# Fitting a nanobody to Psb28

The photosystem II reaction center protein Psb28 from Anthocerotibacteraceae poses a mixed chemical problem. At this site, strands offer backbone hydrogen bonds, a helix presents hydrophobic side chains, and lysines and arginines lie nearby. A binder, here a nanobody, must accommodate all of these at once.

Target: MVATIQFVAGINEEAKDIKIRGFRNSPRKTAIFSFETPRARNTANKIERMRLSDEEGSLDVTDVRAQFLNGEFAGVECVYEMLTEPEFERFMRFMERYAEANGLEFGRQ

Starting nanobody: EVQLVESGGGLVQAGGSLRLSCVASGITTNLESMAWYRQPPGNERDWVATIFREWFLLADSVKGRFTVSRDNAKNTLYLQMNSLEPEDTATYYCWDNDNEIWGQGTLVTVSS

Backbone model:
Amino acid sequence: MVATIQFVAGINEEAKDIKIRGFRNSPRKTAIFSFETPRARNTANKIERMRLSDEEGSLDVTDVRAQFLNGEFAGVECVYEMLTEPEFERFMRFMERYAEANGLEFGRQ
Amino acid sequence: EVQLVESGGGLVQAGGSLRLSCVASGITTNLESMAWYRQPPGNERDWVATIFREWFLLADSVKGRFTVSRDNAKNTLYLQMNSLEPEDTATYYCWDNDNEIWGQGTLVTVSS
Repeated sequence: MVATIQFVAGINEEAKDIKIRGFRNSPRKTAIFSFETPRARNTANKIERMRLSDEEGSLDVTDVRAQFLNGEFAGVECVYEMLTEPEFERFMRFMERYAEANGLEFGRQ
Repeated sequence: EVQLVESGGGLVQAGGSLRLSCVASGITTNLESMAWYRQPPGNERDWVATIFREWFLLADSVKGRFTVSRDNAKNTLYLQMNSLEPEDTATYYCWDNDNEIWGQGTLVTVSS
């Protein structure tokens, strides 16, 4: 099963960038996905969530924010909040698979 | 407040190497999530690399050629750039995602 990011079922999206933030004295992590020109934007379907899918199943992200620059649509930002270490570890397994599927380099130092 | 100062940019011939440094100063107690971006002349800023704790992610355009690393003792983020191509010409920016702060940038020019 190939790791994918989709707004609309069957339409794969490619993030422009991915940022991860931790919080002081908390297991909470936040991953922020940015999309400049989502492919789903050109469908009749409303972009309401981001689905991360791999061989372990799907993770749904409902914090989806339209971005505007000078009143013009500039992209979509999705905020995935993880409250526990197991959630973060599951997300990192997705990220490794996603990086491999999309030609990114992922690793540990 | 955290401040970021990039250095190490310059003029280099294609095929060459450079190492960029980003030194963080000020209150630096949570430098877990940092990144490199670049802005080619006349173009928008592009993501290059992310580091979060021991984990890193490199963009497709630079994988195999660039390495990102961090020295916590020196509060310094590094970008090792090898096999440079003219398309790598850009102002390179350091980003601290934890404090949402940009550095001033350092210019890299790769001549053919």

All structures and binding outcomes here were computed, not measured. Numbering is sequential along each chain and follows no antibody scheme. Every swap was made in the binder, and each mutant was built from and compared with the incumbent, the best design so far.

## 1. L58Y

With L58Y in CDR2, predicted affinity fell sharply. Binder Leu58 had rested against target Glu105 and hydrogen-bonded to it backbone to backbone. The mutant could not be placed reliably, so crowding by the larger ring is only a possible cause.

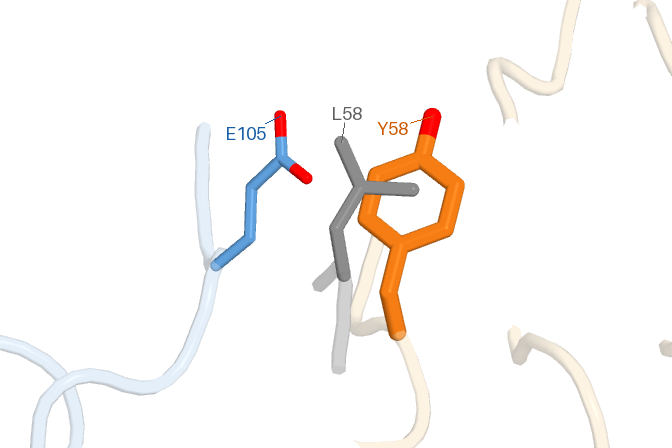
L58Y beside target Glu105, with the old side chain gray, the new one orange and target residues blue. Only one of the repeated predictions is pictured each time, with dashes for its possible hydrogen bonds; the text goes by what most predictions agree on, which may be fewer bonds.

## 2. N97R

The CDR3 swap N97R was predicted to weaken binding. Binder Asn97 had lain against target Lys19. No dependable arrangement emerged for the mutant, but a positive charge near target Lys19 and Arg21 would plausibly be repelled.

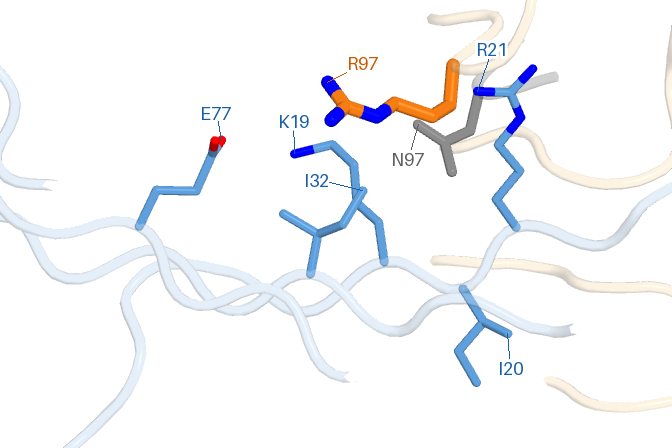
N97R with target Lys19, Arg21 and Ile32.

## 3. F56W

F56W in CDR2 was predicted to destabilize the complex. Binder Phe56 had stretched along target Glu105 through Gln109. Tryptophan kept the backbone hydrogen bond to target Gly107 but lost Gln109, while binder Leu57 and Asp60 left target Leu104 and Gly103. The bulkier ring may have disturbed the fit along this strand.

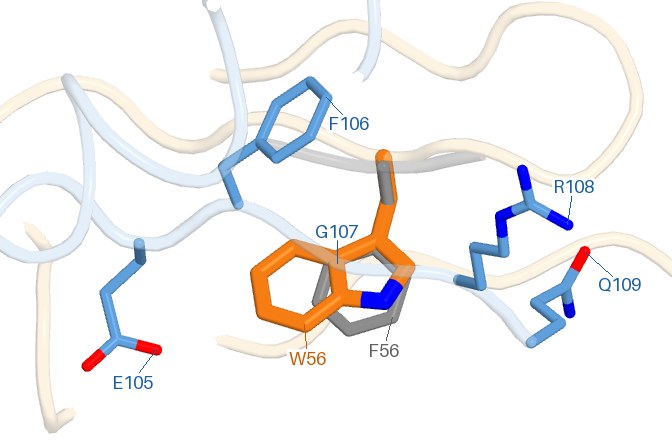
F56W along target Glu105 through Gln109.

## 4. L57Y

Predicted binding was far weaker with L57Y in CDR2. Binder Leu57 had nestled against target Leu104 and Phe106. The mutant's position was too uncertain to interpret, though that hydrophobic spot may have had little room for a hydroxyl-bearing ring.

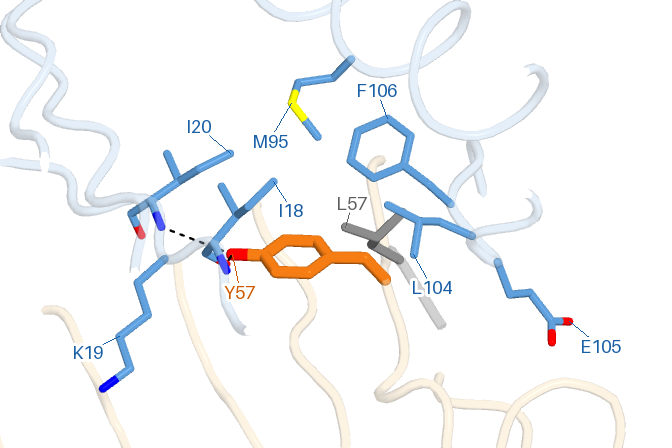
L57Y with target Ile18, Met95, Leu104 and Phe106.

## 5. W55Y and D98E

Together, W55Y in CDR2 and D98E in CDR3 raised predicted affinity. Binder Trp55 had contacted target Met92 and Phe106, and tyrosine added target Phe88 and Arg108. Binder Asp98 had only grazed target Arg21 and Gly22, whereas the longer glutamate formed a salt bridge with target Arg24. Either swap could have been responsible, and both passed into the new incumbent.

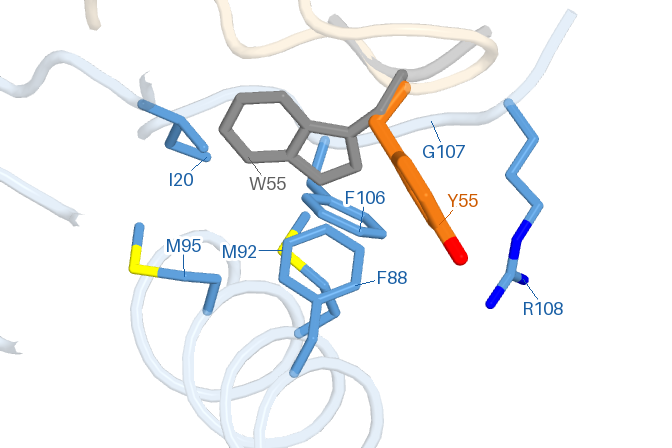
W55Y with target Phe88, Met92, Phe106 and Arg108.

## 6. F52E

Predicted affinity decreased with F52E in CDR2. Binder Phe52 had covered target Ile20, Gly22, Lys29 and Phe88. Glutamate lost Gly22 but gained a salt bridge to Lys29, which probably could not repay the cost of putting a charge against the nonpolar Ile20 and Phe88.

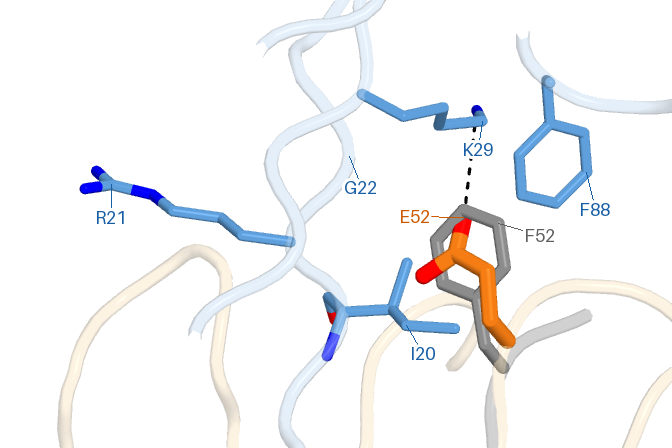
F52E with target Ile20, Gly22, Lys29 and Phe88.

## 7. F52H

The F52H mutant was predicted to bind much more weakly, and no trustworthy complex emerged. Histidine retained a ring, but a smaller, more polar one. As with glutamate, the result suggested that target Ile20 and Phe88 suited a hydrophobic partner.

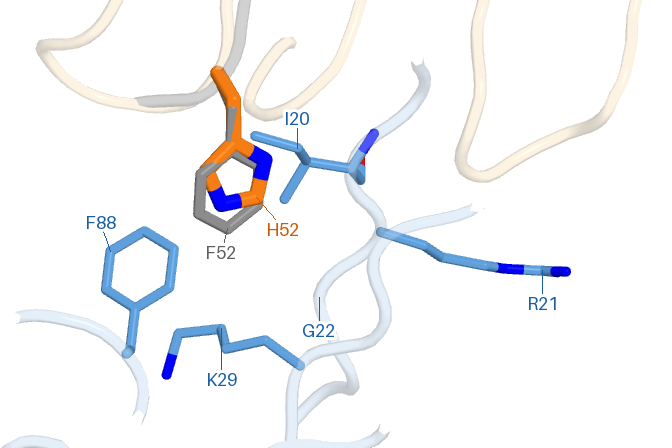
F52H laid onto the earlier design's pose, with target Ile20, Lys29 and Phe88.

## 8. R53H

R53H in CDR2 lowered predicted affinity. Binder Arg53 had sat near the like-charged target Lys29, but had also paired with target Glu85 and leaned on Phe88. Histidine merely brushed Lys29, and binder Glu98 lost its salt bridge to target Arg24. The lost contacts apparently outweighed any relief from repulsion.

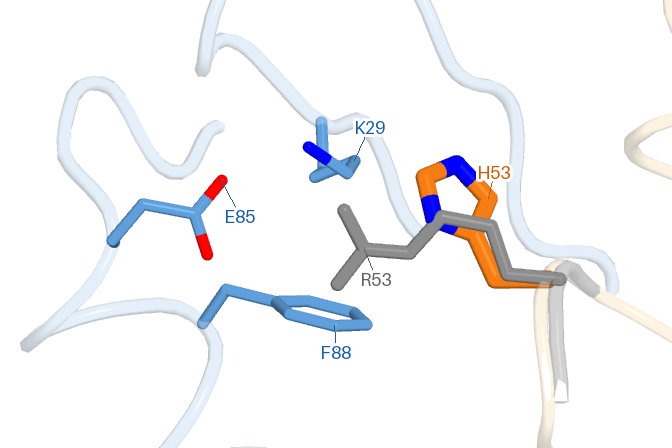
R53H with target Lys29, Glu85 and Phe88.

## 9. T29A

T29A in CDR1 was predicted to stabilize the complex. Binder Thr29 had hydrogen-bonded to target Arg24 in the starting design, but neither the incumbent's threonine nor the new alanine touched the target consistently. Elsewhere, binder Asn97 gained packing and a backbone hydrogen bond with target Arg21, so the benefit may have been indirect. This mutant became the incumbent.

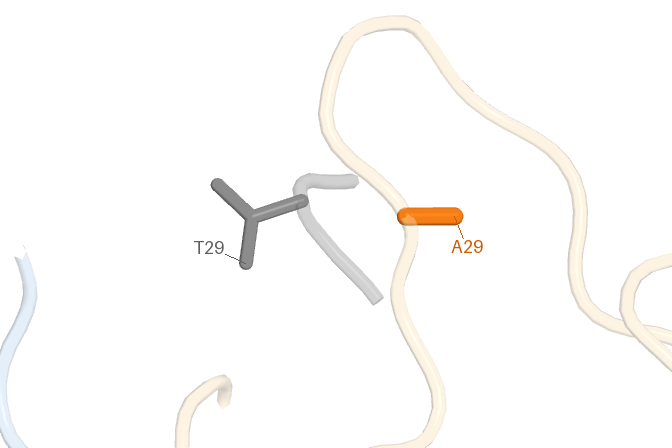
T29A, with the old binder laid onto the new pose and no target residue close enough to draw.

## 10. S33Y

Predicted affinity dropped steeply with S33Y in CDR1. Binder Ser33 had skimmed target Ile20, Arg21 and Gly22, and tyrosine pressed against these and Lys29. However, binder Tyr37, Trp47 and Phe52 lost packing on target Lys19, Asp17 and Gly22, respectively. The ring may have wedged its neighbors away from the strand.

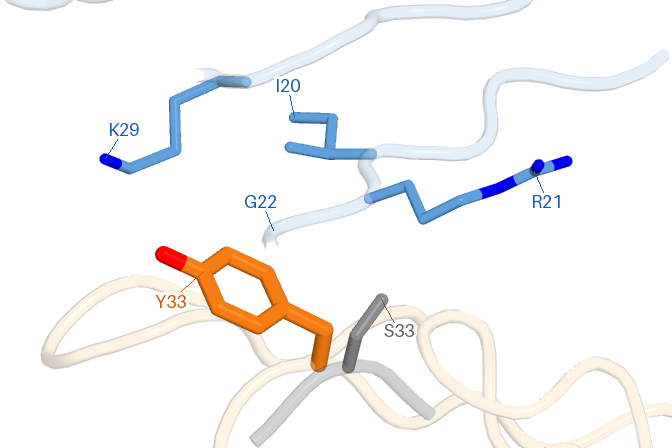
S33Y with target Ile20, Arg21, Gly22 and Lys29.

## 11. Y55L

Y55L gave weaker predicted binding. Leucine kept the tyrosine's contacts with target Phe88, Met92 and Arg108 but missed Phe106, and binder Arg53 and Asn97 lost their holds on target Glu85 and Arg21. An aromatic ring probably spanned this patch better.

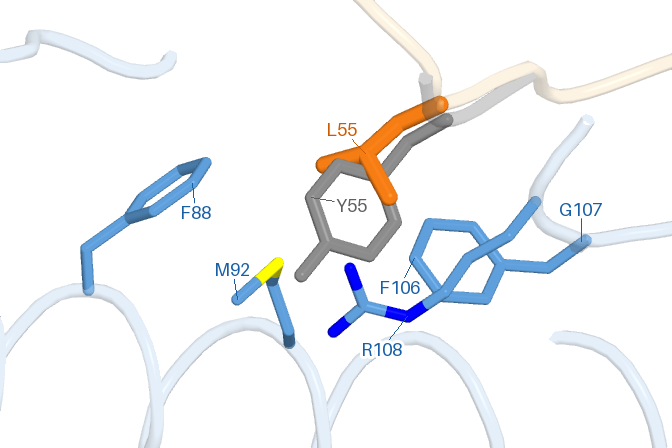
Y55L with target Phe88, Met92, Phe106 and Arg108.

## 12. Y55W and N97D

Combining Y55W with N97D decreased predicted affinity. Binder Trp55 touched the same target residues as tyrosine had, and binder Asp97 added a salt bridge to the existing contacts with target Arg21, while binder Tyr37 stopped packing against target Lys19. These contacts did not clearly explain the decline, and neither swap could be blamed individually.

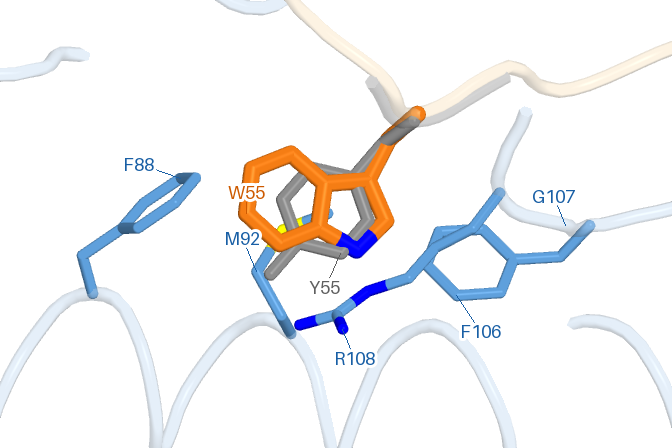
Y55W with target Phe88, Met92, Phe106 and Arg108.

## 13. N97I

The N97I mutant was predicted to bind more tightly. Binder Asn97's backbone hydrogen bond to target Arg21 disappeared, but isoleucine lay against both Lys19 and Arg21. Binder Ser33 and Glu98 also settled against target Arg21, although binder Glu100 and Arg53 lost their salt bridges to target Arg21 and Glu85. Lysine and arginine have long hydrocarbon stems, and covering these probably paid more than pairing their tips. This mutant took over as incumbent.

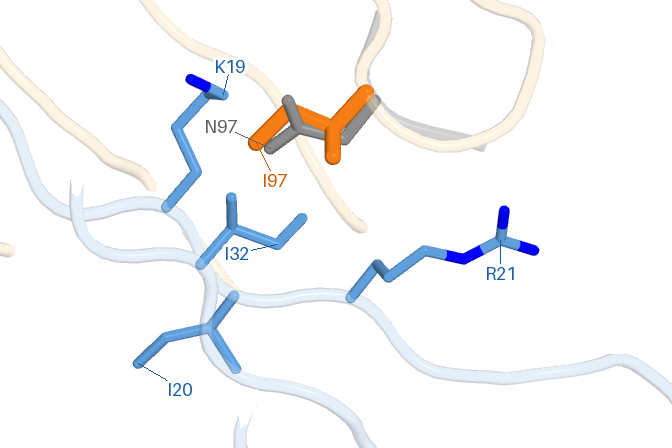
N97I with target Lys19, Ile20, Arg21 and Ile32.

## 14. E54D

E54D in CDR2 left predicted affinity essentially unchanged. Aspartate traded binder Glu54's packing against target Arg108 for a salt bridge and kept the backbone hydrogen bond to target Gln109. The exchange seemed even, and the incumbent retained glutamate.

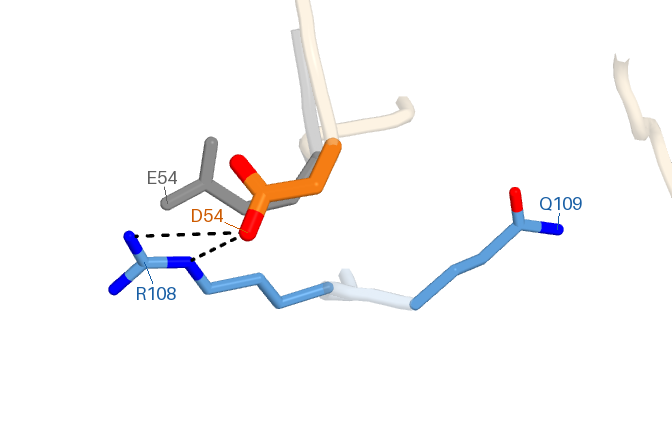
E54D with target Arg108 and Gln109.

## 15. T50N

T50N in CDR2 was predicted to destabilize the complex severely. Asparagine preserved binder Thr50's hydrogen bond to the target Ile18 backbone but lost its packing against Lys19. Binder Trp47 and Leu57 also parted from target Asp17 and Ile18. Threonine's compact, branched shape probably mattered alongside its hydroxyl.

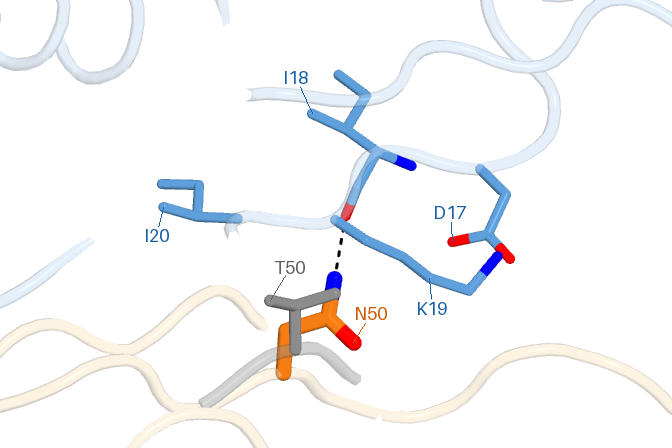
T50N along target Asp17 through Ile20.

## 16. L57Y

Made on the current incumbent, L57Y again caused a large fall in predicted affinity. Binder Leu57 had sat among target Ile18, Met95, Leu104 and Phe106. Tyrosine lost Leu104 and hydrogen-bonded to the Ile18 backbone, while binder Thr50 lost its own bond there and its contact with target Lys19. The longer, polar ring seemed to compete with that neighbor.

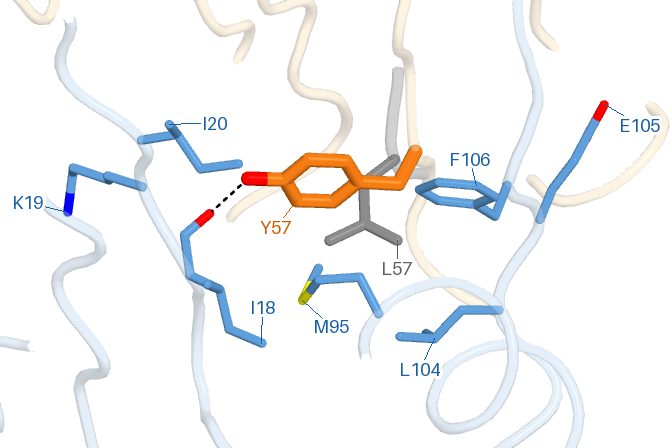
L57Y with target Ile18, Met95, Leu104 and Phe106.

## 17. T28W

Predicted binding held about steady with T28W in CDR1. Both threonine and tryptophan rested on target Arg24. Binder Arg53 regained its salt bridge to target Glu85, but binder Ser33, Phe52 and Glu98 lost packing on target Arg21. These changes may have offset each other, and the swap was not kept.

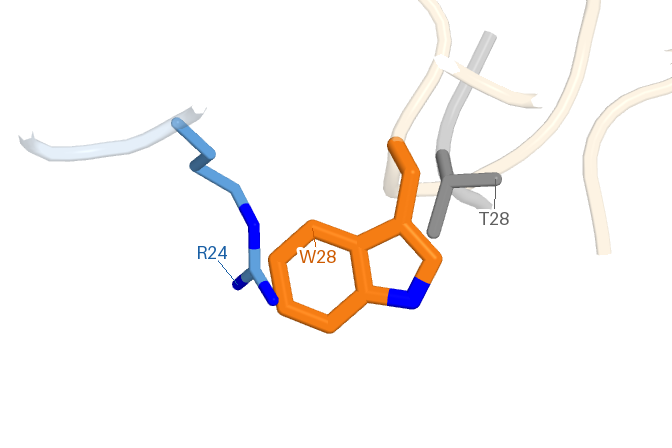
T28W beside target Arg24.

## 18. L58I

L58I made little difference to predicted affinity. Isoleucine reproduced leucine's packing and backbone hydrogen bond with target Glu105, though binder Leu57 and Gly64 lost contacts with target Leu104 and Glu105. Unlike tyrosine, a similarly sized aliphatic side chain appeared to be tolerated. The incumbent stood.

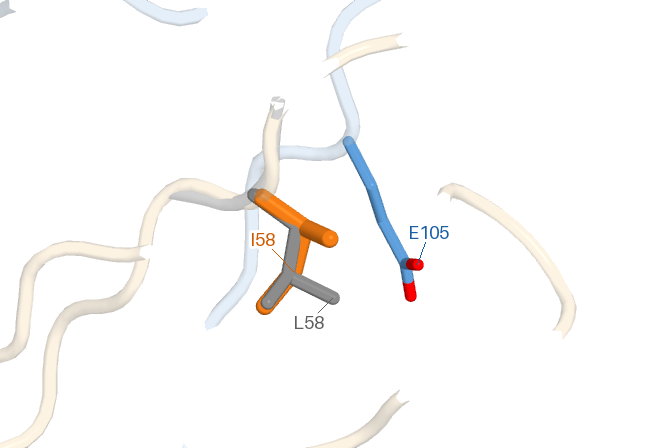
L58I beside target Glu105.

## The final design

The best design was mutant 13, carrying T29A, W55Y, N97I and D98E. Its interface was modelled confidently, and its predicted binding was far stronger than the starting nanobody's.

Final nanobody: EVQLVESGGGLVQAGGSLRLSCVASGITANLESMAWYRQPPGNERDWVATIFREYFLLADSVKGRFTVSRDNAKNTLYLQMNSLEPEDTATYYCWDIENEIWGQGTLVTVSS

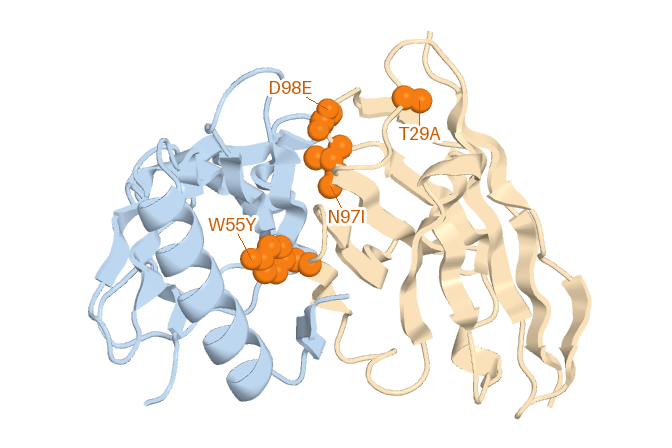
The final complex, with the target pale blue, the binder pale orange and side chains that differ from the start as orange spheres.

## What Psb28 wants from a binder

The predictions favored an interface carried by CDR2, with the backbones of binder Glu54, Phe56 and Leu58 hydrogen-bonded to target Gln109, Gly107 and Glu105. The target's hydrophobic surface, including Ile18, Ile20, Phe88, Met92, Met95 and Phe106, was best served by phenylalanine at binder positions 52 and 56, an aromatic ring such as tyrosine at 55, and leucine at 57.

Along the target strand bearing Lys19 and Arg21, the predictions preferred a small residue at binder position 33, threonine at 50 and isoleucine at 97. Arginine at binder position 53 and alanine at 29 were also favored, while 28, 54 and 58 tolerated the substitutions T28W, E54D and L58I.

Predicted affinity suffered from extra bulk at binder positions 33, 56, 57 and 58, polarity at 52, and arginine at 97. New salt bridges did not reliably help, even beside basic target residues. The predictions generally favored snug packing that left neighboring contacts in place.